# Designing a minibinder against a DinB-like protein

A loop phenylalanine, with a second close by in sequence, marks this site on a DinB-like domain-containing protein from a Chthonomonadales bacterium. A 94-residue minibinder meets that loop and the neighbouring helices, mainly through its own second and fifth helices. All structures and binding effects here are computed predictions, not measurements.

Target sequence: MIDPIDVIVTDTRKAAETLAANLSAMPDDRQDWRPLDAGRSALDQVQECAVINDFCAAILRDRKTPEGWSYDSYKAECAKLDTPTKAVQALGEATERLAAAITAFPSDALEIEVKLPFGDDFRASFLRVILMPYYNMVYHTGQIAYIQTLYGDTQMHGM

Starting binder: SDLPEEVREVVSSFTPEQKQKLRDELYMMNMFMNLLFEVDSSRLFRELREAVEEGGGEAVEEVLNNLDDYGLTEEQRLLVKKSTLAVAEEIANQ

Predicted complex (target, then binder):
Amino acid sequence: MIDPIDVIVTDTRKAAETLAANLSAMPDDRQDWRPLDAGRSALDQVQECAVINDFCAAILRDRKTPEGWSYDSYKAECAKLDTPTKAVQALGEATERLAAAITAFPSDALEIEVKLPFGDDFRASFLRVILMPYYNMVYHTGQIAYIQTLYGDTQMHGM
Amino acid sequence: SDLPEEVREVVSSFTPEQKQKLRDELYMMNMFMNLLFEVDSSRLFRELREAVEEGGGEAVEEVLNNLDDYGLTEEQRLLVKKSTLAVAEEIANQ
């Protein structure tokens, strides 16, 4: 019998590996380039995924949103990952903490809701918190792959 | 009470720094709405951020009074209003 949680964990790990491979495939001088000066670099997007993976892992471990989490604290954590090597390492470590938290999460609590940082009414189920990191990583892999196309790299990486 | 009017009152006294913080939080709120609720809220939150930048409290109130234009359910419209007020009040109290 297939366990849906095992599938989610497997796919979440694969998405993180693919995201990391796509950043690492870029030349060093392209990893922090920002499209149109207003867009987000590949490095920025991997920083986001590492920090969001840990945010979701913490919610699953503690059954609550970390105190004081805000855009400012999010940006501060991203800023620590100021090289591609740091960002890739942080992504891998955050993803393993997330995988452990998903694996440990009780299936009878999946539909219970948790408050998110935007006031008392902004709530989501723990199942949605479990899925959010996967969706986010796949989204950003697609954006990074498009940035690679702009520099002439049309290959799929980490697939 | 009238949530869009309450947002207007809070936002109308924002400094440029407070406006930037609100735009940042609205960006993150849109990300969470898209990822967690499977709703395409990107046009709404872009227009909210533009209202903050260019028009201030009255422009934000106008967007919040016209949420029917964005394909949201009644529950989602109420959520957007409540969450925007909560974030604006947090910024005002910093």

## 1. L36P

L36P replaces a leucine in binder helix 2 that rests against target Ala124, Arg128 and Met132. The prediction is a worse binder. Proline makes no lasting contact, the binder shifts, and its Met28 and Phe32 lose some aromatic partners. Proline probably both removes useful nonpolar bulk and disturbs the helix.

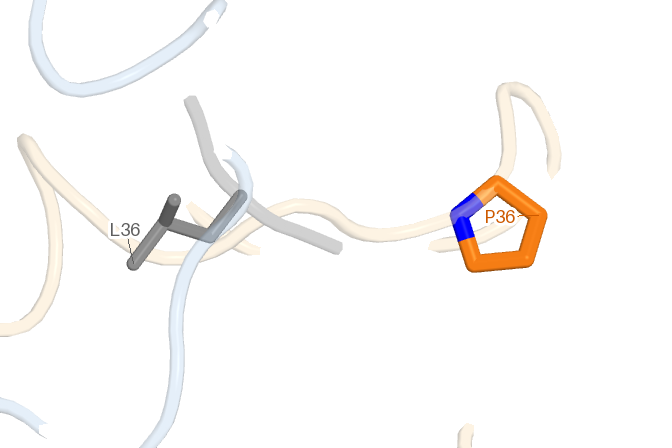
L36P, with the old binder overlaid on the new pose; close-ups show old side chains in gray, new ones in orange and target residues in blue, though none is near enough here. These views use one predicted model apiece and draw its polar contacts as dashes; a bond that most other predictions lack is treated as absent in the text.

## 2. L35F

Consider L35F, at a helix 2 leucine lying against target Met132, Tyr135 and Asn136. Predicted affinity falls relative to the starting design. The ring reaches target Leu131 but leaves Asn136, while binder Met28 and Phe32 both lose target Trp69. The larger side chain may keep the helix from seating as before.

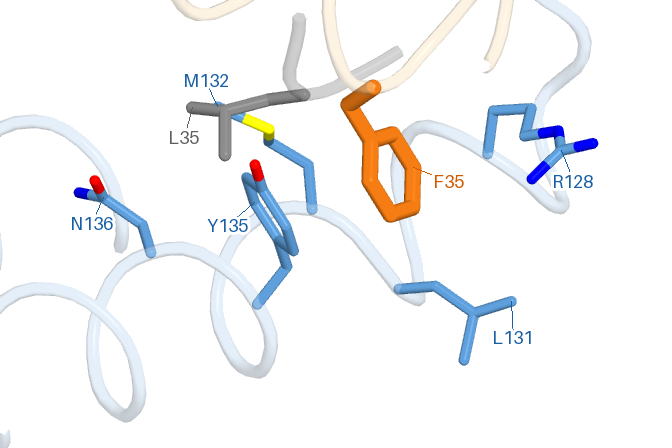
L35F with target Arg128, Leu131, Met132, Tyr135 and Asn136.

## 3. T15S/D24G

T15S/D24G changes a binder loop threonine with no stable target contact and a helix 2 aspartate that touches target Tyr71. The pair produces tighter modelled binding and is carried forward. Ser15 stays free of the target, Gly24 only grazes Tyr71, and binder Lys21 gains a salt bridge to target Asp72. Removing a negative charge near Asp72 could help, but neither mutation is tested alone.

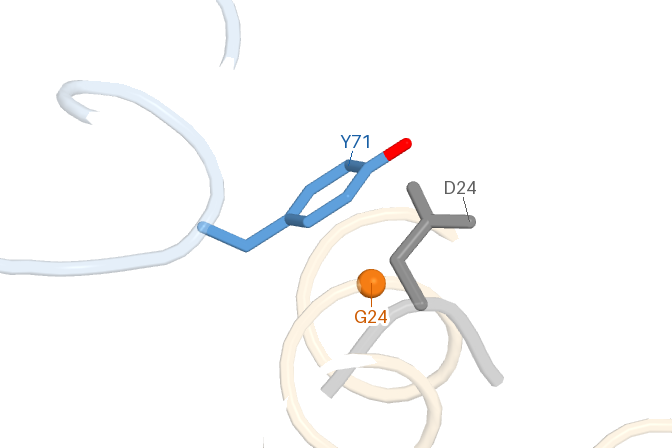
D24G beside target Tyr71.

## 4. V7T

V7T puts a hydroxyl into binder helix 1, where the valine has no regular target partner. Were the binder to take it on, no change in binding would be expected. Threonine is similar in shape and also stays off the target. Binder Phe37 loses its contact with target Arg123 at no evident cost.

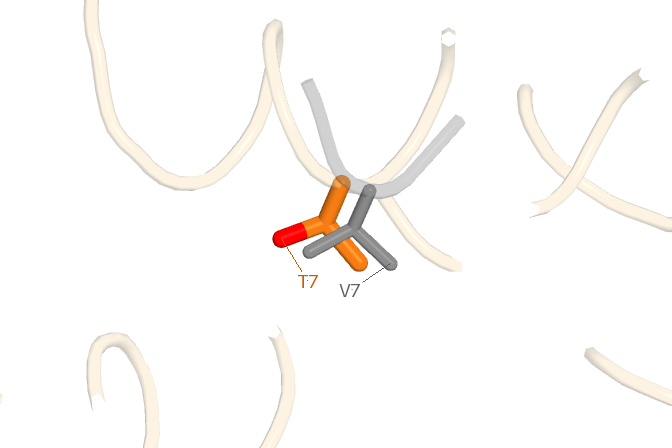
V7T, with no target residue near enough to draw.

## 5. G24R

G24R places a long, positive side chain where binder Gly24 just brushes target Tyr71. In this model, it leaves the binder no better or worse at binding. Arginine lies against Tyr71 and pairs with target Asp72, but binder Lys21 loses its own bridge to Asp72. One salt bridge seems simply to replace another.

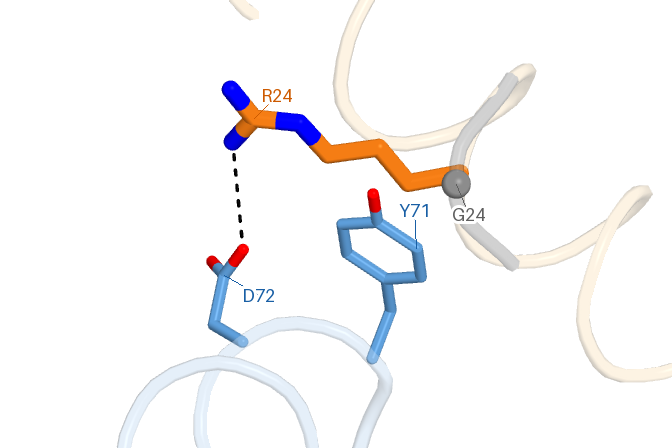
G24R with target Tyr71 and Asp72.

## 6. F32Q/S83F

F32Q/S83F alters both contacting helices. Binder Phe32 sits among target Ile52, Phe55, Trp69, Phe118, Phe122 and Met132, while binder Ser83 touches Phe118 and hydrogen-bonds to its backbone. This is probably a far worse binder, and it cannot be placed reliably on the target. A polar amide in a hydrophobic pocket and a bulky ring replacing a hydrogen-bond partner are both plausible causes.

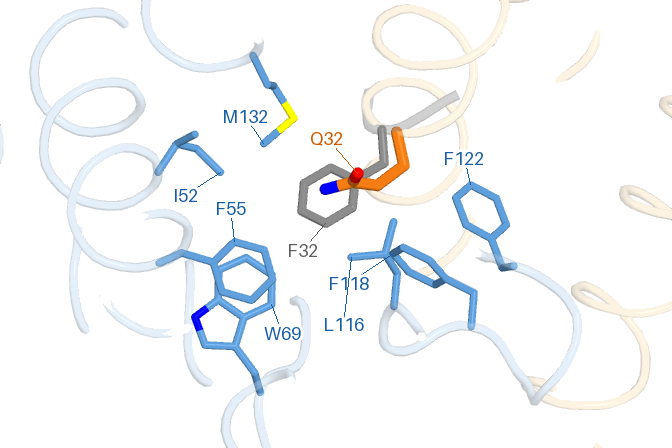
F32Q overlaid on the earlier design's pose, with target Ile52, Phe55, Trp69, Leu116, Phe118, Phe122 and Met132.

## 7. Q76Y

Consider Q76Y, at a glutamine in binder helix 5 that does not engage the target. Predicted affinity rises, and the variant becomes the best design so far. Tyrosine does not engage the target either. Binder Met33 regains a contact with target Phe122, but it also does so in the neutral G24R variant, so the contacts do not explain the gain.

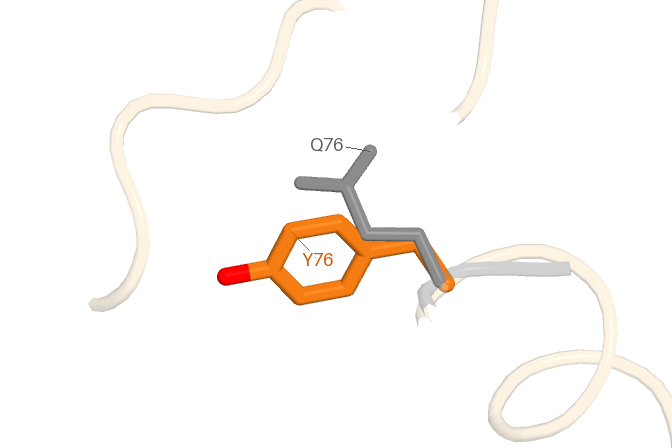
Q76Y, with no target residue in drawing range.

## 8. G24Q

G24Q gives binder position 24, where glycine skims target Tyr71, a neutral polar side chain. It produces looser predicted binding than the best design so far. Glutamine touches Tyr71 without arginine's salt bridge to Asp72, and binder Phe32 loses target Ile52. A side chain here may carry a cost that only a favorable charge offsets.

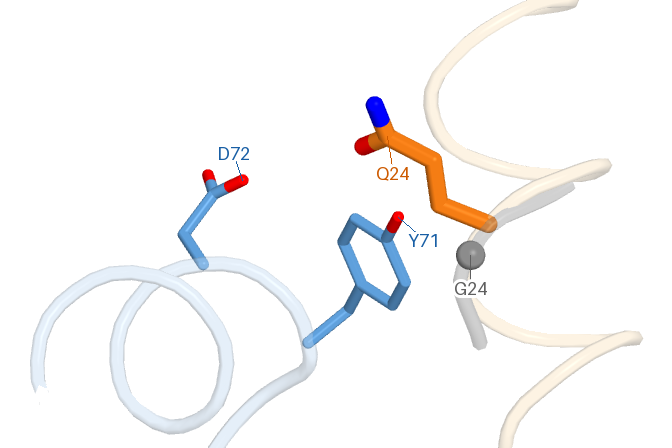
G24Q with target Tyr71 and Asp72.

## 9. M33I/L35H

M33I/L35H changes binder Met33, which touches target Phe122, and binder Leu35, which touches Met132, Tyr135 and Asn136. The expected result is a large loss of binding. Isoleucine keeps Phe122, and histidine keeps leucine's partners while adding target Tyr139 and a hydrogen bond to Asn136. Binder Phe32, however, loses target Ile52 and Trp69. Either the polar ring or the β-branched isoleucine could be unsettling the hydrophobic core of the interface.

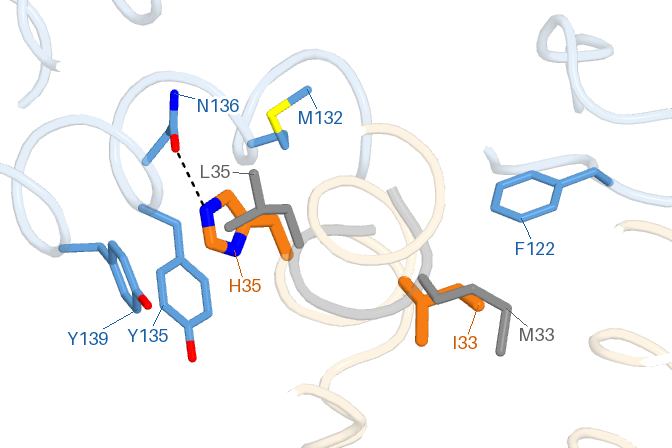
M33I/L35H with target Phe122, Met132, Tyr135, Asn136 and Tyr139.

## 10. F32Y

F32Y adds a hydroxyl to the binder ring enclosed by target Ile52, Phe55, Trp69, Leu116, Phe118, Phe122 and Met132. In this model, it leaves the binder much worse at binding. Tyrosine loses Ile52, Trp69 and Leu116. The pocket apparently has little room for a polar group, which also fits the result with glutamine.

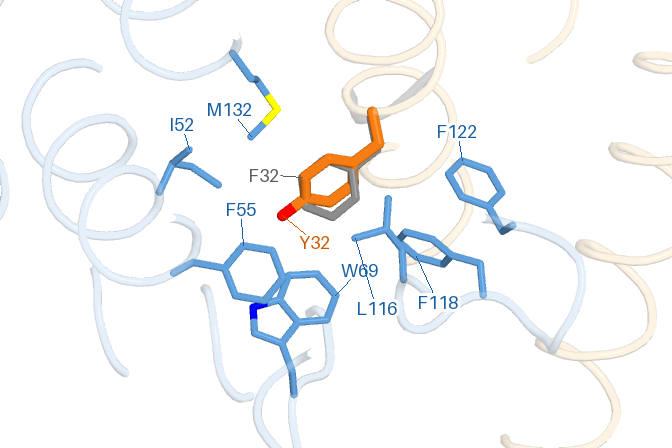
F32Y among target Ile52, Phe55, Trp69, Leu116, Phe118, Phe122 and Met132.

## 11. Q18K

Q18K adds a positive charge in binder helix 2, at a glutamine with no settled target contact. It is probably a neutral change for binding. Lysine finds no partner and the interface stays the same, as expected for a position outside it.

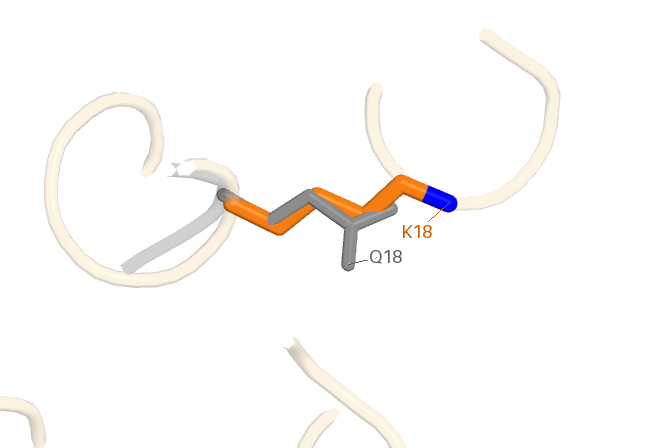
Q18K, with no target residue close enough to show.

## 12. R49I

Consider R49I, which makes a non-contacting arginine in binder helix 3 hydrophobic. Computed affinity is neither raised nor lowered. Isoleucine also stays clear of the target. Binder Tyr27 loses a hydrogen bond to target Arg40, suggesting that this bond contributes little.

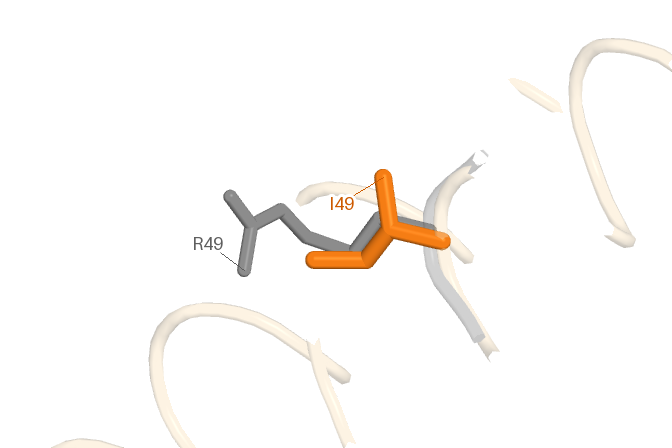
R49I, with no target residue nearby to draw.

## 13. E38G

E38G removes the side chain of a binder loop glutamate, just past helix 2, that forms a salt bridge with target Arg128. It produces tighter predicted binding and is kept. Glycine holds no target contact, binder Lys82 gains a bridge to target Asp121, and binder Phe32 loses target Ile52. The old bridge may have been worth little in water, and glycine may ease the turn out of the helix, but the contacts leave the cause open.

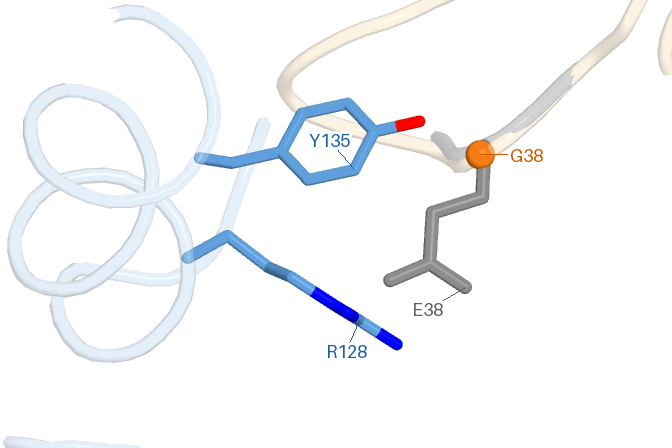
E38G with target Arg128 and Tyr135.

## 14. R23K

R23K swaps one positive residue for another in binder helix 2, where the arginine has no consistent target partner. With it, no change in binding is expected. Lysine preserves the charge and leaves the contacts as they were.

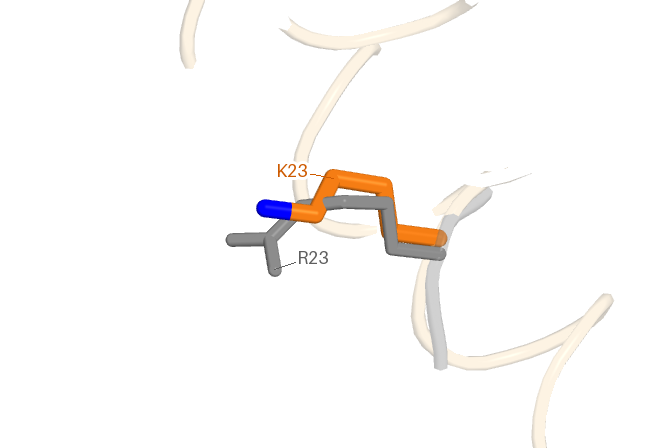
R23K, with no target residue within drawing distance.

## 15. M31A/F37L

M31A/F37L shrinks binder Met31, which meets target Glu48 and Ile52, and binder Phe37, which covers target Phe122, Arg123 and Ala124. In this model, the pair weakens binding. Alanine no longer reaches the target, leucine keeps only Phe122, and the bridge from binder Lys82 to target Asp121 disappears. Less buried surface is the likely reason, though each mutation's share is unknown.

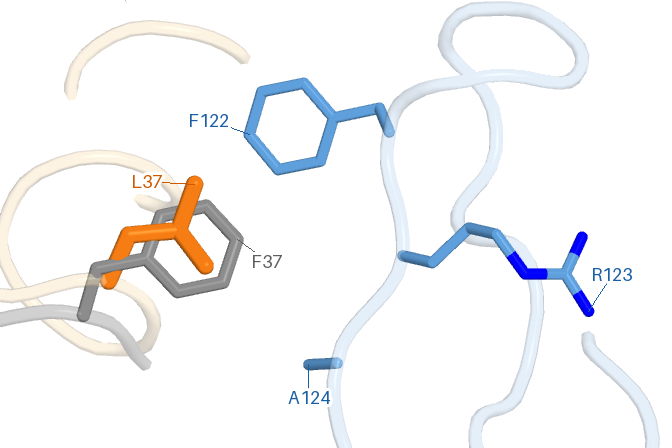
F37L with target Phe122, Arg123 and Ala124.

## 16. M29R/M33I

M29R/M33I replaces binder Met29, which lies against target Phe118 and Phe122, and binder Met33, which also touches Phe122. The prediction is a far worse binder, with no dependable placement on the target. Burying arginine's charge against these rings is a plausible cause. However, M33I also occurs in the much weaker variant 9, so it may contribute.

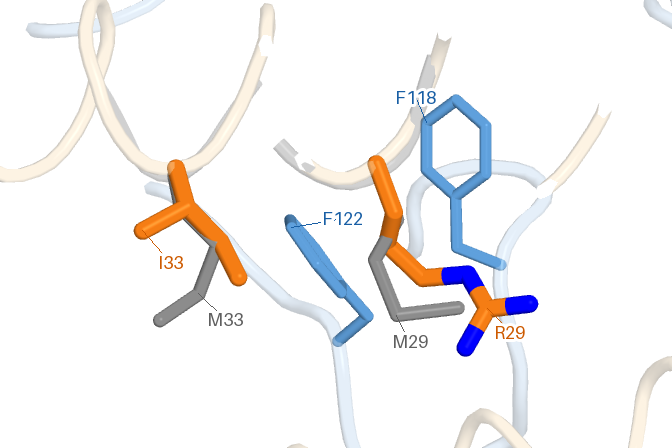
M29R/M33I with target Phe118 and Phe122.

## The resulting design

The best design overall is variant 13, which carries T15S/D24G/Q76Y/E38G. It is predicted to bind far better than the starting design, with a confidently modelled interface.

Final binder: SDLPEEVREVVSSFSPEQKQKLRGELYMMNMFMNLLFGVDSSRLFRELREAVEEGGGEAVEEVLNNLDDYGLTEEYRLLVKKSTLAVAEEIANQ

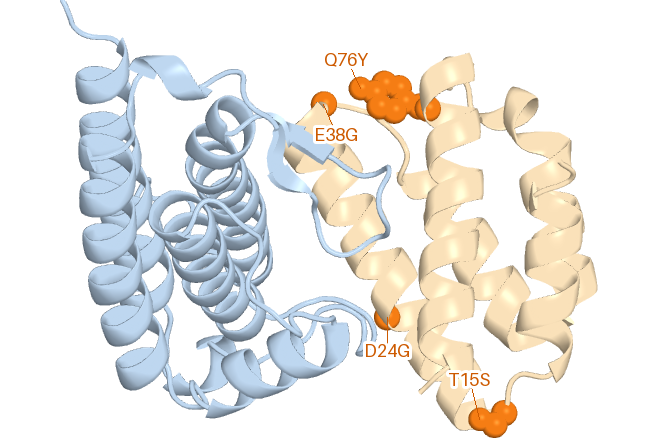
The final complex, with the target in pale blue, the binder in pale orange and side chains that differ from the start as orange spheres.

## What this target wants from a binder

The predictions favor a hydrophobic face on binder helix 2, centered on Phe32 in the pocket lined by target Phe55, Trp69, Leu116, Phe118, Phe122 and Met132. Even an added hydroxyl is costly there. Beside it, they favor leucine over a larger ring at 35, and leucine over proline at 36.

Binder Met28, Met29, Met31, Met33 and Phe37 complete this face. Long methionines and the full aromatic ring look preferable, although Met28 is untested and the others change only in pairs. From helix 5, binder Leu79, Ser83 and Val87 meet target Phe118 or Phe122, with the small Ser83 hydrogen-bonding to the Phe118 backbone.

At the edges, the models favor glycine at binder position 38, glycine or arginine at 24, and, for unclear reasons, tyrosine at 76. Binder Lys21 and Lys82 pair with target Asp72 and Asp121, but extra salt bridges do not reliably improve predicted binding. Binder positions 7, 18, 23 and 49 tolerate the substitutions tried. The changes to avoid are those that bring polarity, charge, excess bulk or a helix break into the hydrophobic face, or that trim it back.